# Mutating a nanobody against a Bradyrhizobium spike base protein

The starting design is a 124-residue nanobody that lays its CDR3 along a loop of the target, a Bradyrhizobium spike base protein of the RCAP_Rcc01079 family.

Target: MAPRPGAALRGDTTGIRSAAAVDISSTDATLTNITRGLYVGVSGNVVVQFSDDADSATVTLKNLVAGVWHPIQVQKIIKSGTTATDIVAGY

Starting design: QVQLQESGGGLVQAGGSLRLSCAASEHSDSIGGMGWFRQAPGKEREFVAAIIYGGGSTYYADSVKGRFTISRDNAKRTQYLQMSSLKPEDTAVYYCAAVRRGRNILSESEYTYWGQGTQVTVSS

Structure prediction before any mutation:
Amino acid sequence: MAPRPGAALRGDTTGIRSAAAVDISSTDATLTNITRGLYVGVSGNVVVQFSDDADSATVTLKNLVAGVWHPIQVQKIIKSGTTATDIVAGY
Amino acid sequence: QVQLQESGGGLVQAGGSLRLSCAASEHSDSIGGMGWFRQAPGKEREFVAAIIYGGGSTYYADSVKGRFTISRDNAKRTQYLQMSSLKPEDTAVYYCAAVRRGRNILSESEYTYWGQGTQVTVSS
Repeated sequence: MAPRPGAALRGDTTGIRSAAAVDISSTDATLTNITRGLYVGVSGNVVVQFSDDADSATVTLKNLVAGVWHPIQVQKIIKSGTTATDIVAGY
Repeated sequence: QVQLQESGGGLVQAGGSLRLSCAASEHSDSIGGMGWFRQAPGKEREFVAAIIYGGGSTYYADSVKGRFTISRDNAKRTQYLQMSSLKPEDTAVYYCAAVRRGRNILSESEYTYWGQGTQVTVSS
């Protein structure tokens, strides 16, 4: 099975070079690219699908700390279960 | 600036097939995917199908799953919507659209470039 598109190569340490706000107010977000990082302005839970996980697999990251970039590679952010706000995807 | 041009619309009988094409005027590294939307008279525009460029993942509205197939010819900067088993409720103006990298492929409001639309009419 081919790797998911946009995933960073192992050992990539370059910082965030672009970003976009994530709006999950009405639907899940299925991003065109795998994030290099995720930011939240208000801490809380974030339900995500990581780049290497199966299409239906999700994981809840509980109590994600606000105000920092988390170096995670995700393609989806799921509305149900996500309580953090001011979410920003970085690339 | 990317310009999108749809073609292939027309009149078809119920149960028939059509293939829509969407050609981009130029290559742009900022485009992350392409989608099709449709608007029937008196209704809001709705998502139909989309394809992510970076691996070819495809997405479909429930109303068209199993009947429509989106595909892409990267070398020709063209994407296609193969429509089969057409129904009168598929009658609409179909719009091709492009979304920037890092945006939500399912969110109409995040699409930046839009074609002018092509009419598809399915007679009963």

Numbering is sequential along each chain, with no antibody scheme. Binder G102, R103 and I105 use their backbones to hydrogen-bond with the target, between them reaching T30, T32, N33 and Y91. From CDR2, binder I52 rests against target T32, and binder Y59 against target T30.

All structures here are computed, so every effect on binding is a prediction. Each design is made from and compared with the best so far, called the reference.

## I to E at position 52, R to H at position 101

Binder I52 touches target T32, and binder R101 lies against target N33. The double mutant is a far poorer predicted binder, with no reliable placement on the target. Either mutation could be responsible.

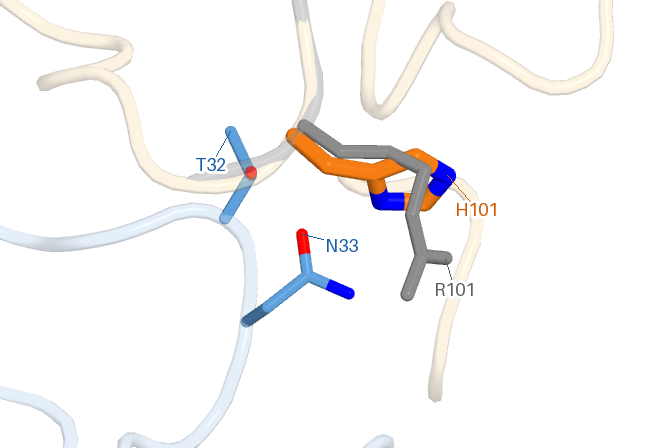
R to H at position 101, overlaid on the earlier pose, with the old side chain gray, the new one orange, and target T32 and N33 blue. Each close-up shows one of several predicted models, with close polar atoms joined by dashes; the text follows the consensus of the predictions, so the two can differ.

## G to A at position 33, N to H at position 104

Binder G33 grazes target T32, while binder N104 hydrogen-bonds to the backbone of target D28 and T30 and touches A29. This design comes out far behind in the prediction and cannot be placed confidently. Histidine may not reproduce asparagine's bonding geometry, though the alanine could also contribute.

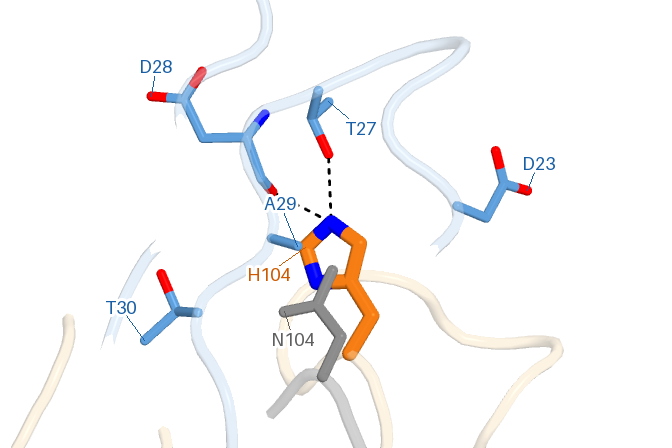
N to H at position 104, near target D28, A29 and T30.

## S to R at position 107

Binder S107, in CDR3, has no consistent partner. With arginine, predicted binding is about the same, so the reference stands. R107 forms a salt bridge with target D23 and a hydrogen bond to target S26, perhaps only repaying the cost of desolvating and ordering a long side chain.

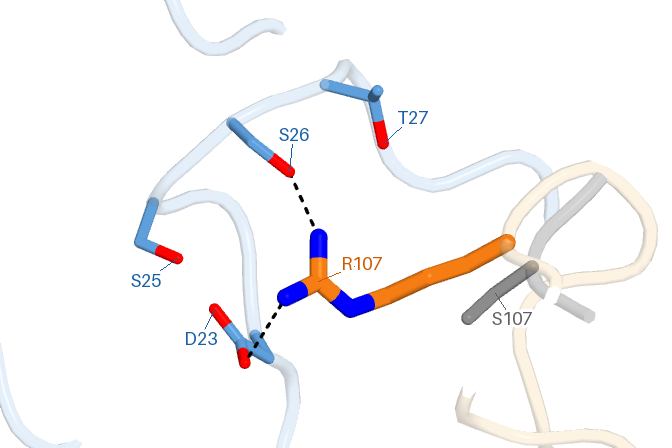
S to R at position 107, near target D23 and S26.

## G to D at position 54

Binder G54, in CDR2, only brushes target P5. The mutation is predicted to strengthen binding and enters the reference. D54 lightly touches target T32 and N33, too little to explain the gain. Replacing a flexible glycine might steady the loop.

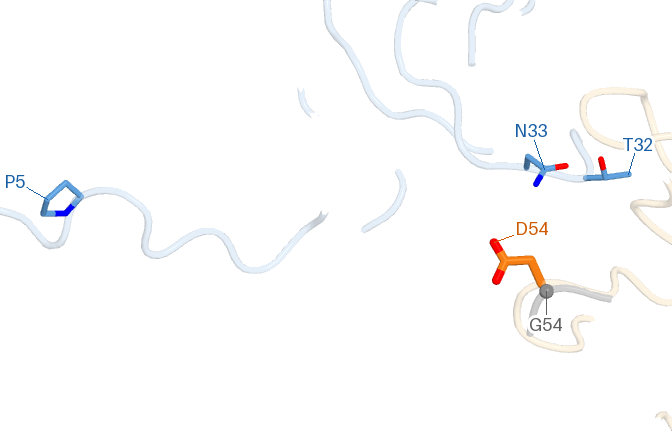
G to D at position 54, with target P5, T32 and N33.

## R to L at position 100, R to W at position 103

Binder R100 skims target T32, while binder R103 leans on target A20 and shares a backbone hydrogen bond with target T32. The pair comes out behind in the prediction and is dropped. Both new residues keep those contacts, leaving the decline unexplained.

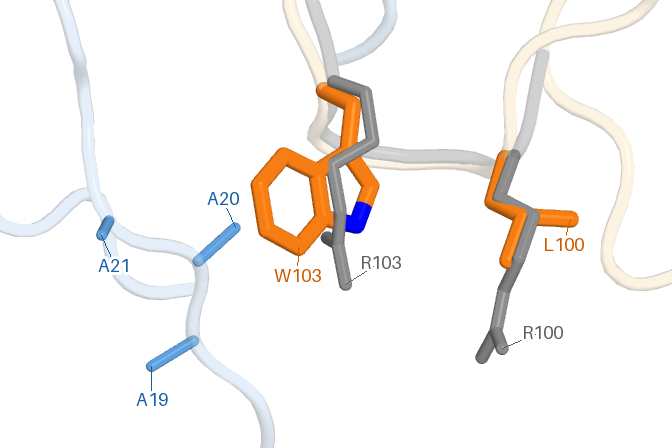
R to L at position 100 and R to W at position 103, with target A19, A20 and A21.

## I to L at position 52, I to N at position 105

Both binder isoleucines touch target T32, and I105 also covers target T30 and bonds to its backbone. The design is a much poorer predicted binder, with no dependable pose. Polar asparagine may be a poor cover for the threonine methyl groups, but its effect is not isolated.

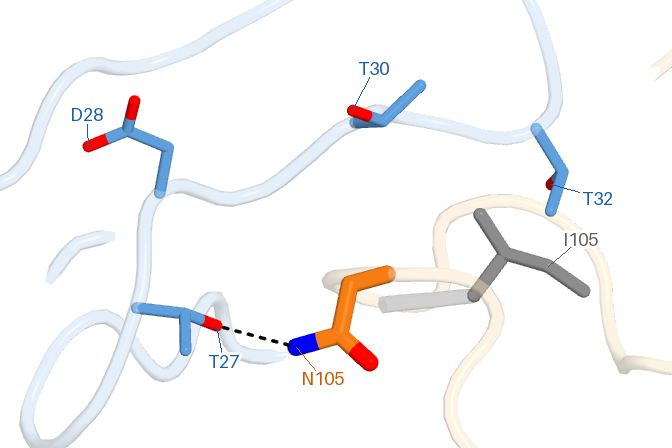
I to N at position 105, near target T30 and T32.

## D to P at position 54, V to I at position 99

Binder D54 grazes target T32 and N33, and binder V99 just reaches target T32. These mutations are predicted to weaken binding. The light contacts persist, but binder R101 loses its contact with target N33, suggesting a disturbance passed between neighboring loops.

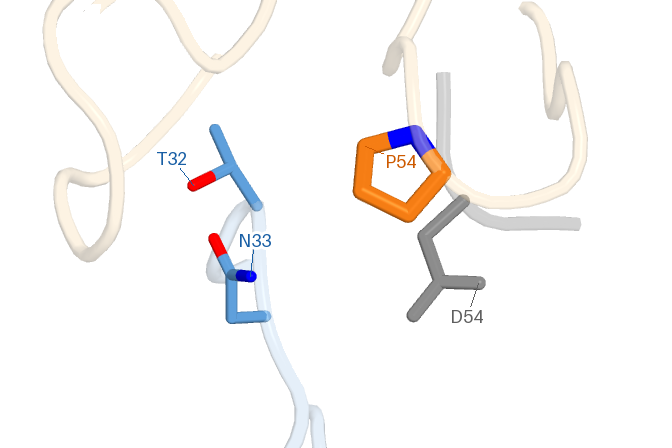
D to P at position 54, beside target T32 and N33.

## S to R at position 107, with binder D54 present

Binder S107 still lacks a steady contact. The design comes out about level in the prediction, and serine stays. Arginine again bonds to target D23 and S26, a reminder that an attractive salt bridge need not bring a net gain.

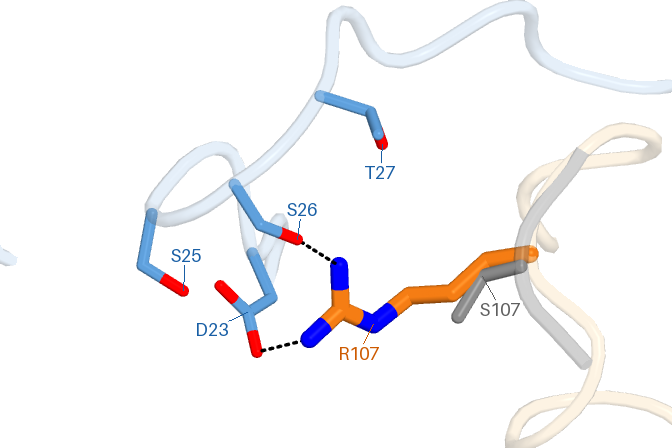
S to R at position 107, with target D23, S25, S26 and T27.

## R to Y at position 103, L to M at position 106

Binder R103 contacts target A20 and the T32 backbone, while binder L106 rests on target T30. This is a better predicted binder and becomes the reference. Y103 keeps both contacts, and M106 only brushes target T30. Tyrosine may suit the small alanine surface, although either mutation could supply the gain.

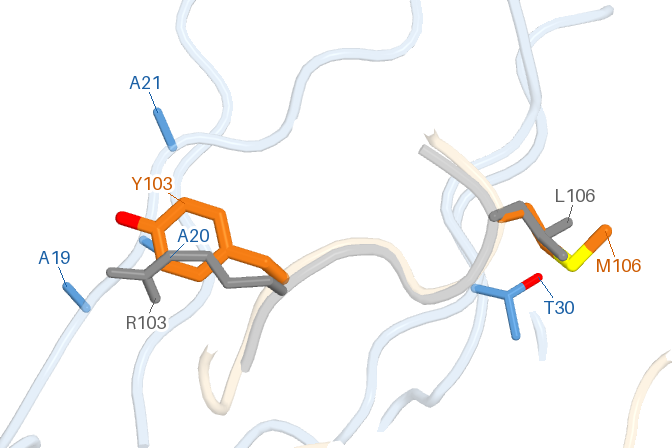
R to Y at position 103 and L to M at position 106, with target A20 and T30.

## I to S at position 52

Binder I52 presses against target T32. Serine comes out ahead in the prediction and is carried forward. It hardly reaches that threonine, while binder M106 settles onto target T30 and binder G102 loses its bond to target N33. A smaller side chain may give the loops room to seat themselves.

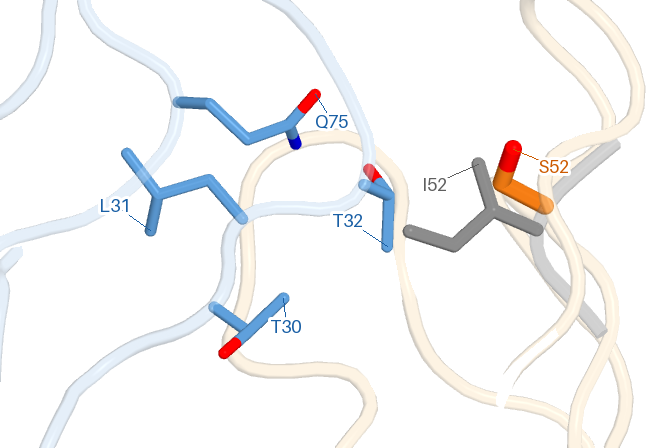
I to S at position 52, near target T30, L31, T32 and Q75.

## Y to F at position 103

Binder Y103 lies on target A20 and pairs with the target T32 backbone. Removing its hydroxyl is predicted to weaken binding, so tyrosine stays. F103 retains both contacts. The hydroxyl therefore seems useful, though no identified contact shows why.

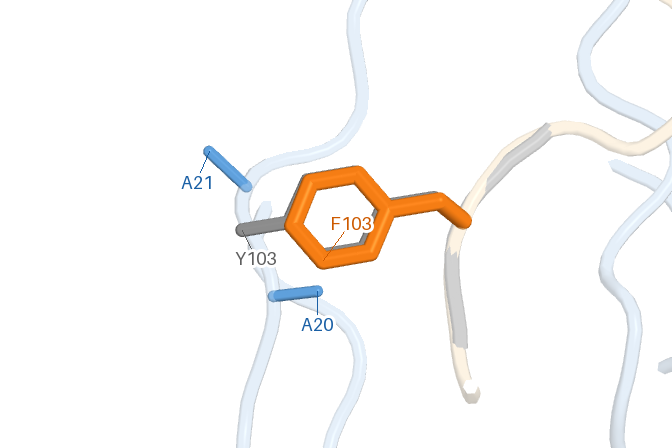
Y to F at position 103, beside target A20 and A21.

## G to K at position 32, Y to N at position 59

Binder G32 skims target T32, and binder Y59 covers target T30. The design falls far behind in the prediction, and its placement is uncertain. Crowding by lysine, loss of the aromatic ring, or both could account for this.

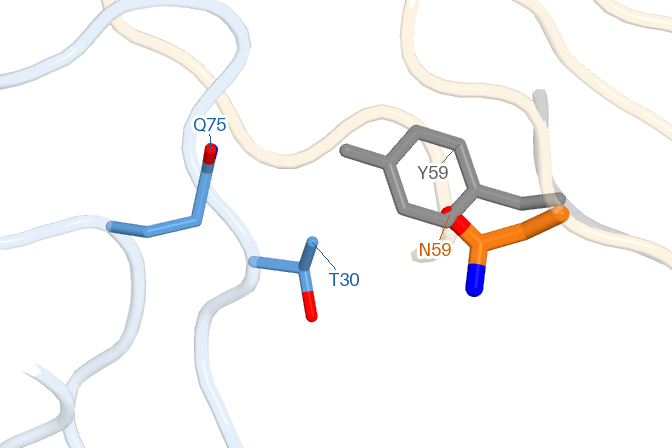
Y to N at position 59, overlaid on the earlier pose, with target T30 and Q75.

## M to S at position 34, G to L at position 55

Binder M34 has no steady target contact, and binder G55 just grazes target P5. Together the mutations give a better predicted binder, the new reference.

Binder S34 also lacks a partner, but L55 nestles against target T32, N33, I34 and Q75. Hydrogen bonds appear from binder S52 to the target T32 backbone and from binder Y59 to target Q75. Leucine plausibly fills unused space, though an indirect contribution from the serine at 34 remains possible.

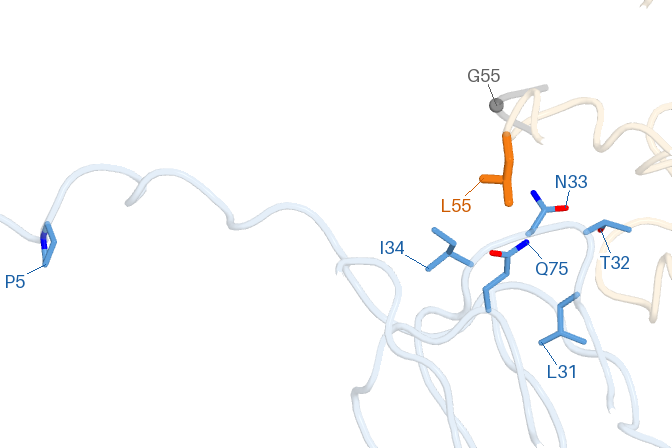
G to L at position 55, among target T32, N33, I34 and Q75.

## R to D at position 101

Binder R101 lies along target N33. Reversing its charge is predicted to weaken binding greatly. D101 hydrogen-bonds to target T32 and N33, and binder D54 gains a salt bridge with target R4. However, the pose shifts, and binder L55 and Y59 both lose target Q75. The new bonds apparently cannot compensate for the altered seating.

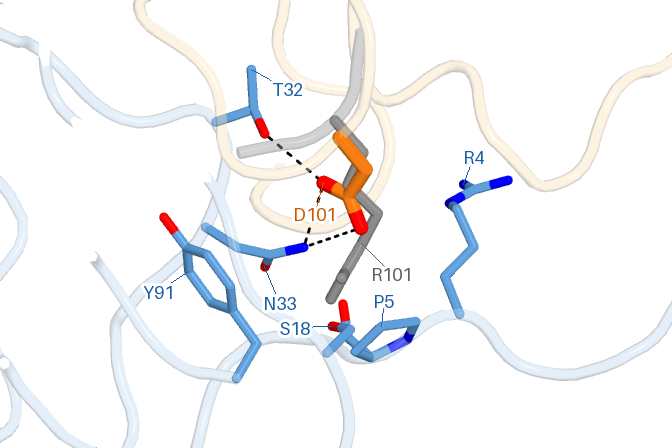
R to D at position 101, with target R4, T32, N33 and Y91.

## Y to P at position 59, R to V at position 100

Binder Y59 touches target T30 and bonds to target Q75, while binder R100 grazes target T32. This is a far poorer predicted binder.

P59 still meets target T30, and V100 still grazes target T32, but the Q75 bond disappears. Binder L55 also loses target Q75, and binder I105 loses target T32. Proline may distort the strand, outweighing a new contact between binder M106 and target D28 and the relief of a like-charge approach at target D23.

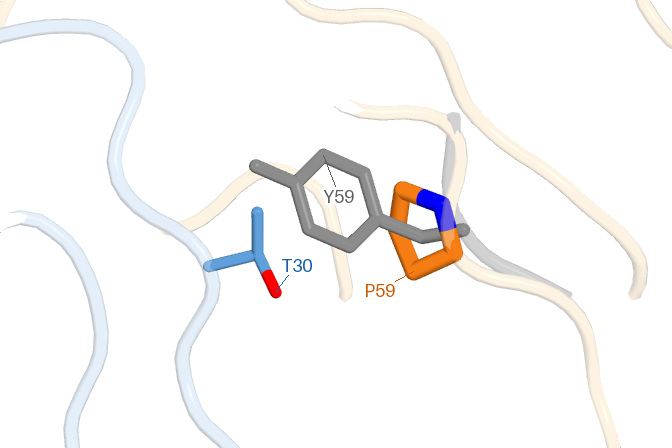
Y to P at position 59, near target T30, with the old binder overlaid on the new pose.

## L to F at position 55

Binder L55 fits against target T32, N33, I34 and Q75. Phenylalanine comes out far behind in the prediction. It keeps only target N33 and I34, suggesting that this patch needs a particular shape as well as a hydrophobic partner.

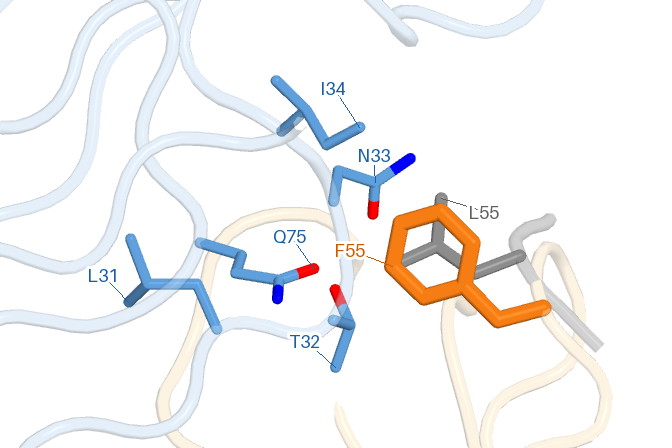
L to F at position 55, with target T32, N33, I34 and Q75.

## L to G at position 55, Y to R at position 103

These reversions remove binder L55 from its patch around target I34, and binder Y103 from target A20. They are predicted to weaken binding sharply. G55 merely brushes target P5, and binder Y59 loses target Q75. R103 bonds to the backbone of target A21 and T32, and binder D54 leans on target N33, but these seem poor substitutes for the lost packing.

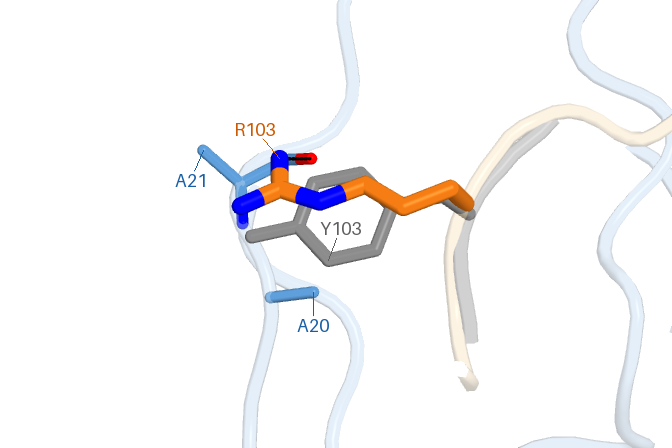
Y to R at position 103, beside target A20 and A21.

## L to H at position 55, R to L at position 100

Binder L55 spans target T32 to I34 and Q75, while binder R100 skims target T32. The result is a much poorer predicted binder. H55 and L100 make only glancing contacts. Binder D54 trades a hydrogen bond to target N33 for simple contact, and binder V99 closes on target T32. Flat, polar histidine probably fits leucine's patch badly, though L100 may share the blame.

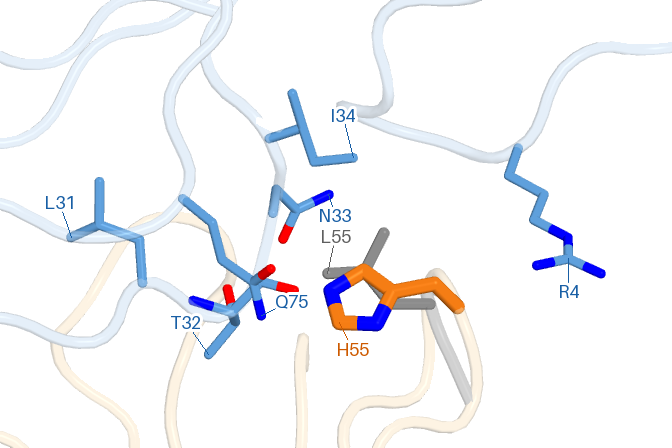
L to H at position 55, with target T32, N33, I34 and Q75.

## Y to R at position 103, E to Q at position 110

Binder Y103 rests on target A20, and binder E110 sits near the similarly charged target D23. The design comes out far behind in the prediction. Q110 removes that charge pairing, and R103 keeps tyrosine's contacts, so the contacts do not explain the loss. A preference for tyrosine would fit the other designs at 103.

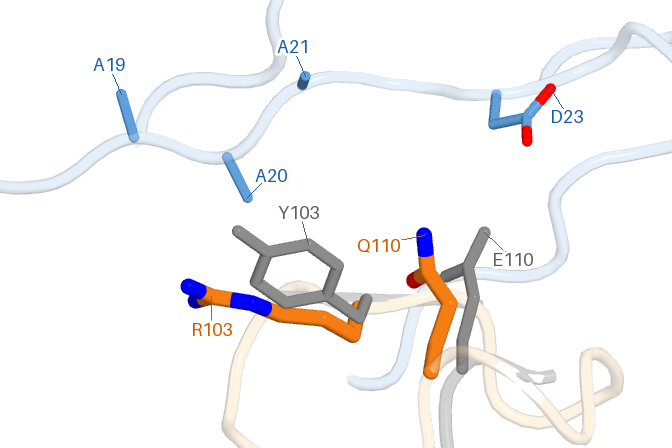
Y to R at position 103 and E to Q at position 110, with target A20 and D23.

## What this target wants from a binder

The best design carries M to S at position 34, I to S at 52, G to D at 54, G to L at 55, R to Y at 103 and L to M at 106. It is a far better predicted binder than the start, with a confidently modeled interface.

Final design: QVQLQESGGGLVQAGGSLRLSCAASEHSDSIGGSGWFRQAPGKEREFVAAISYDLGSTYYADSVKGRFTISRDNAKRTQYLQMSSLKPEDTAVYYCAAVRRGYNIMSESEYTYWGQGTQVTVSS

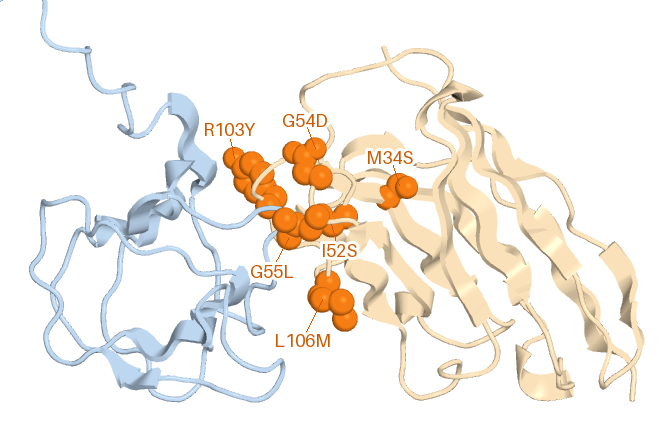
The whole final complex, with the target pale blue, the binder pale orange and the mutated side chains as orange spheres.

The predictions favor a CDR3 that follows the target loop from D28 to N33, with backbone hydrogen bonds from binder G102, Y103 and I105 and side-chain bonds from N104. Binder N104 and I105 are changed only in paired mutations, so their importance is inferred. Single mutations favor tyrosine over phenylalanine at 103, and long, positive arginine over aspartate at 101.

In CDR2, the predictions favor a small, polar serine at 52, aspartate at 54, a branched aliphatic leucine at 55, and a tyrosine at 59 that reaches both target T30 and Q75. They argue against rings or glycine at 55, and against changes that pull CDR2 away from target Q75. Extra salt bridges bring no predicted gain in these designs, where a close fit around the target loop appears to matter more.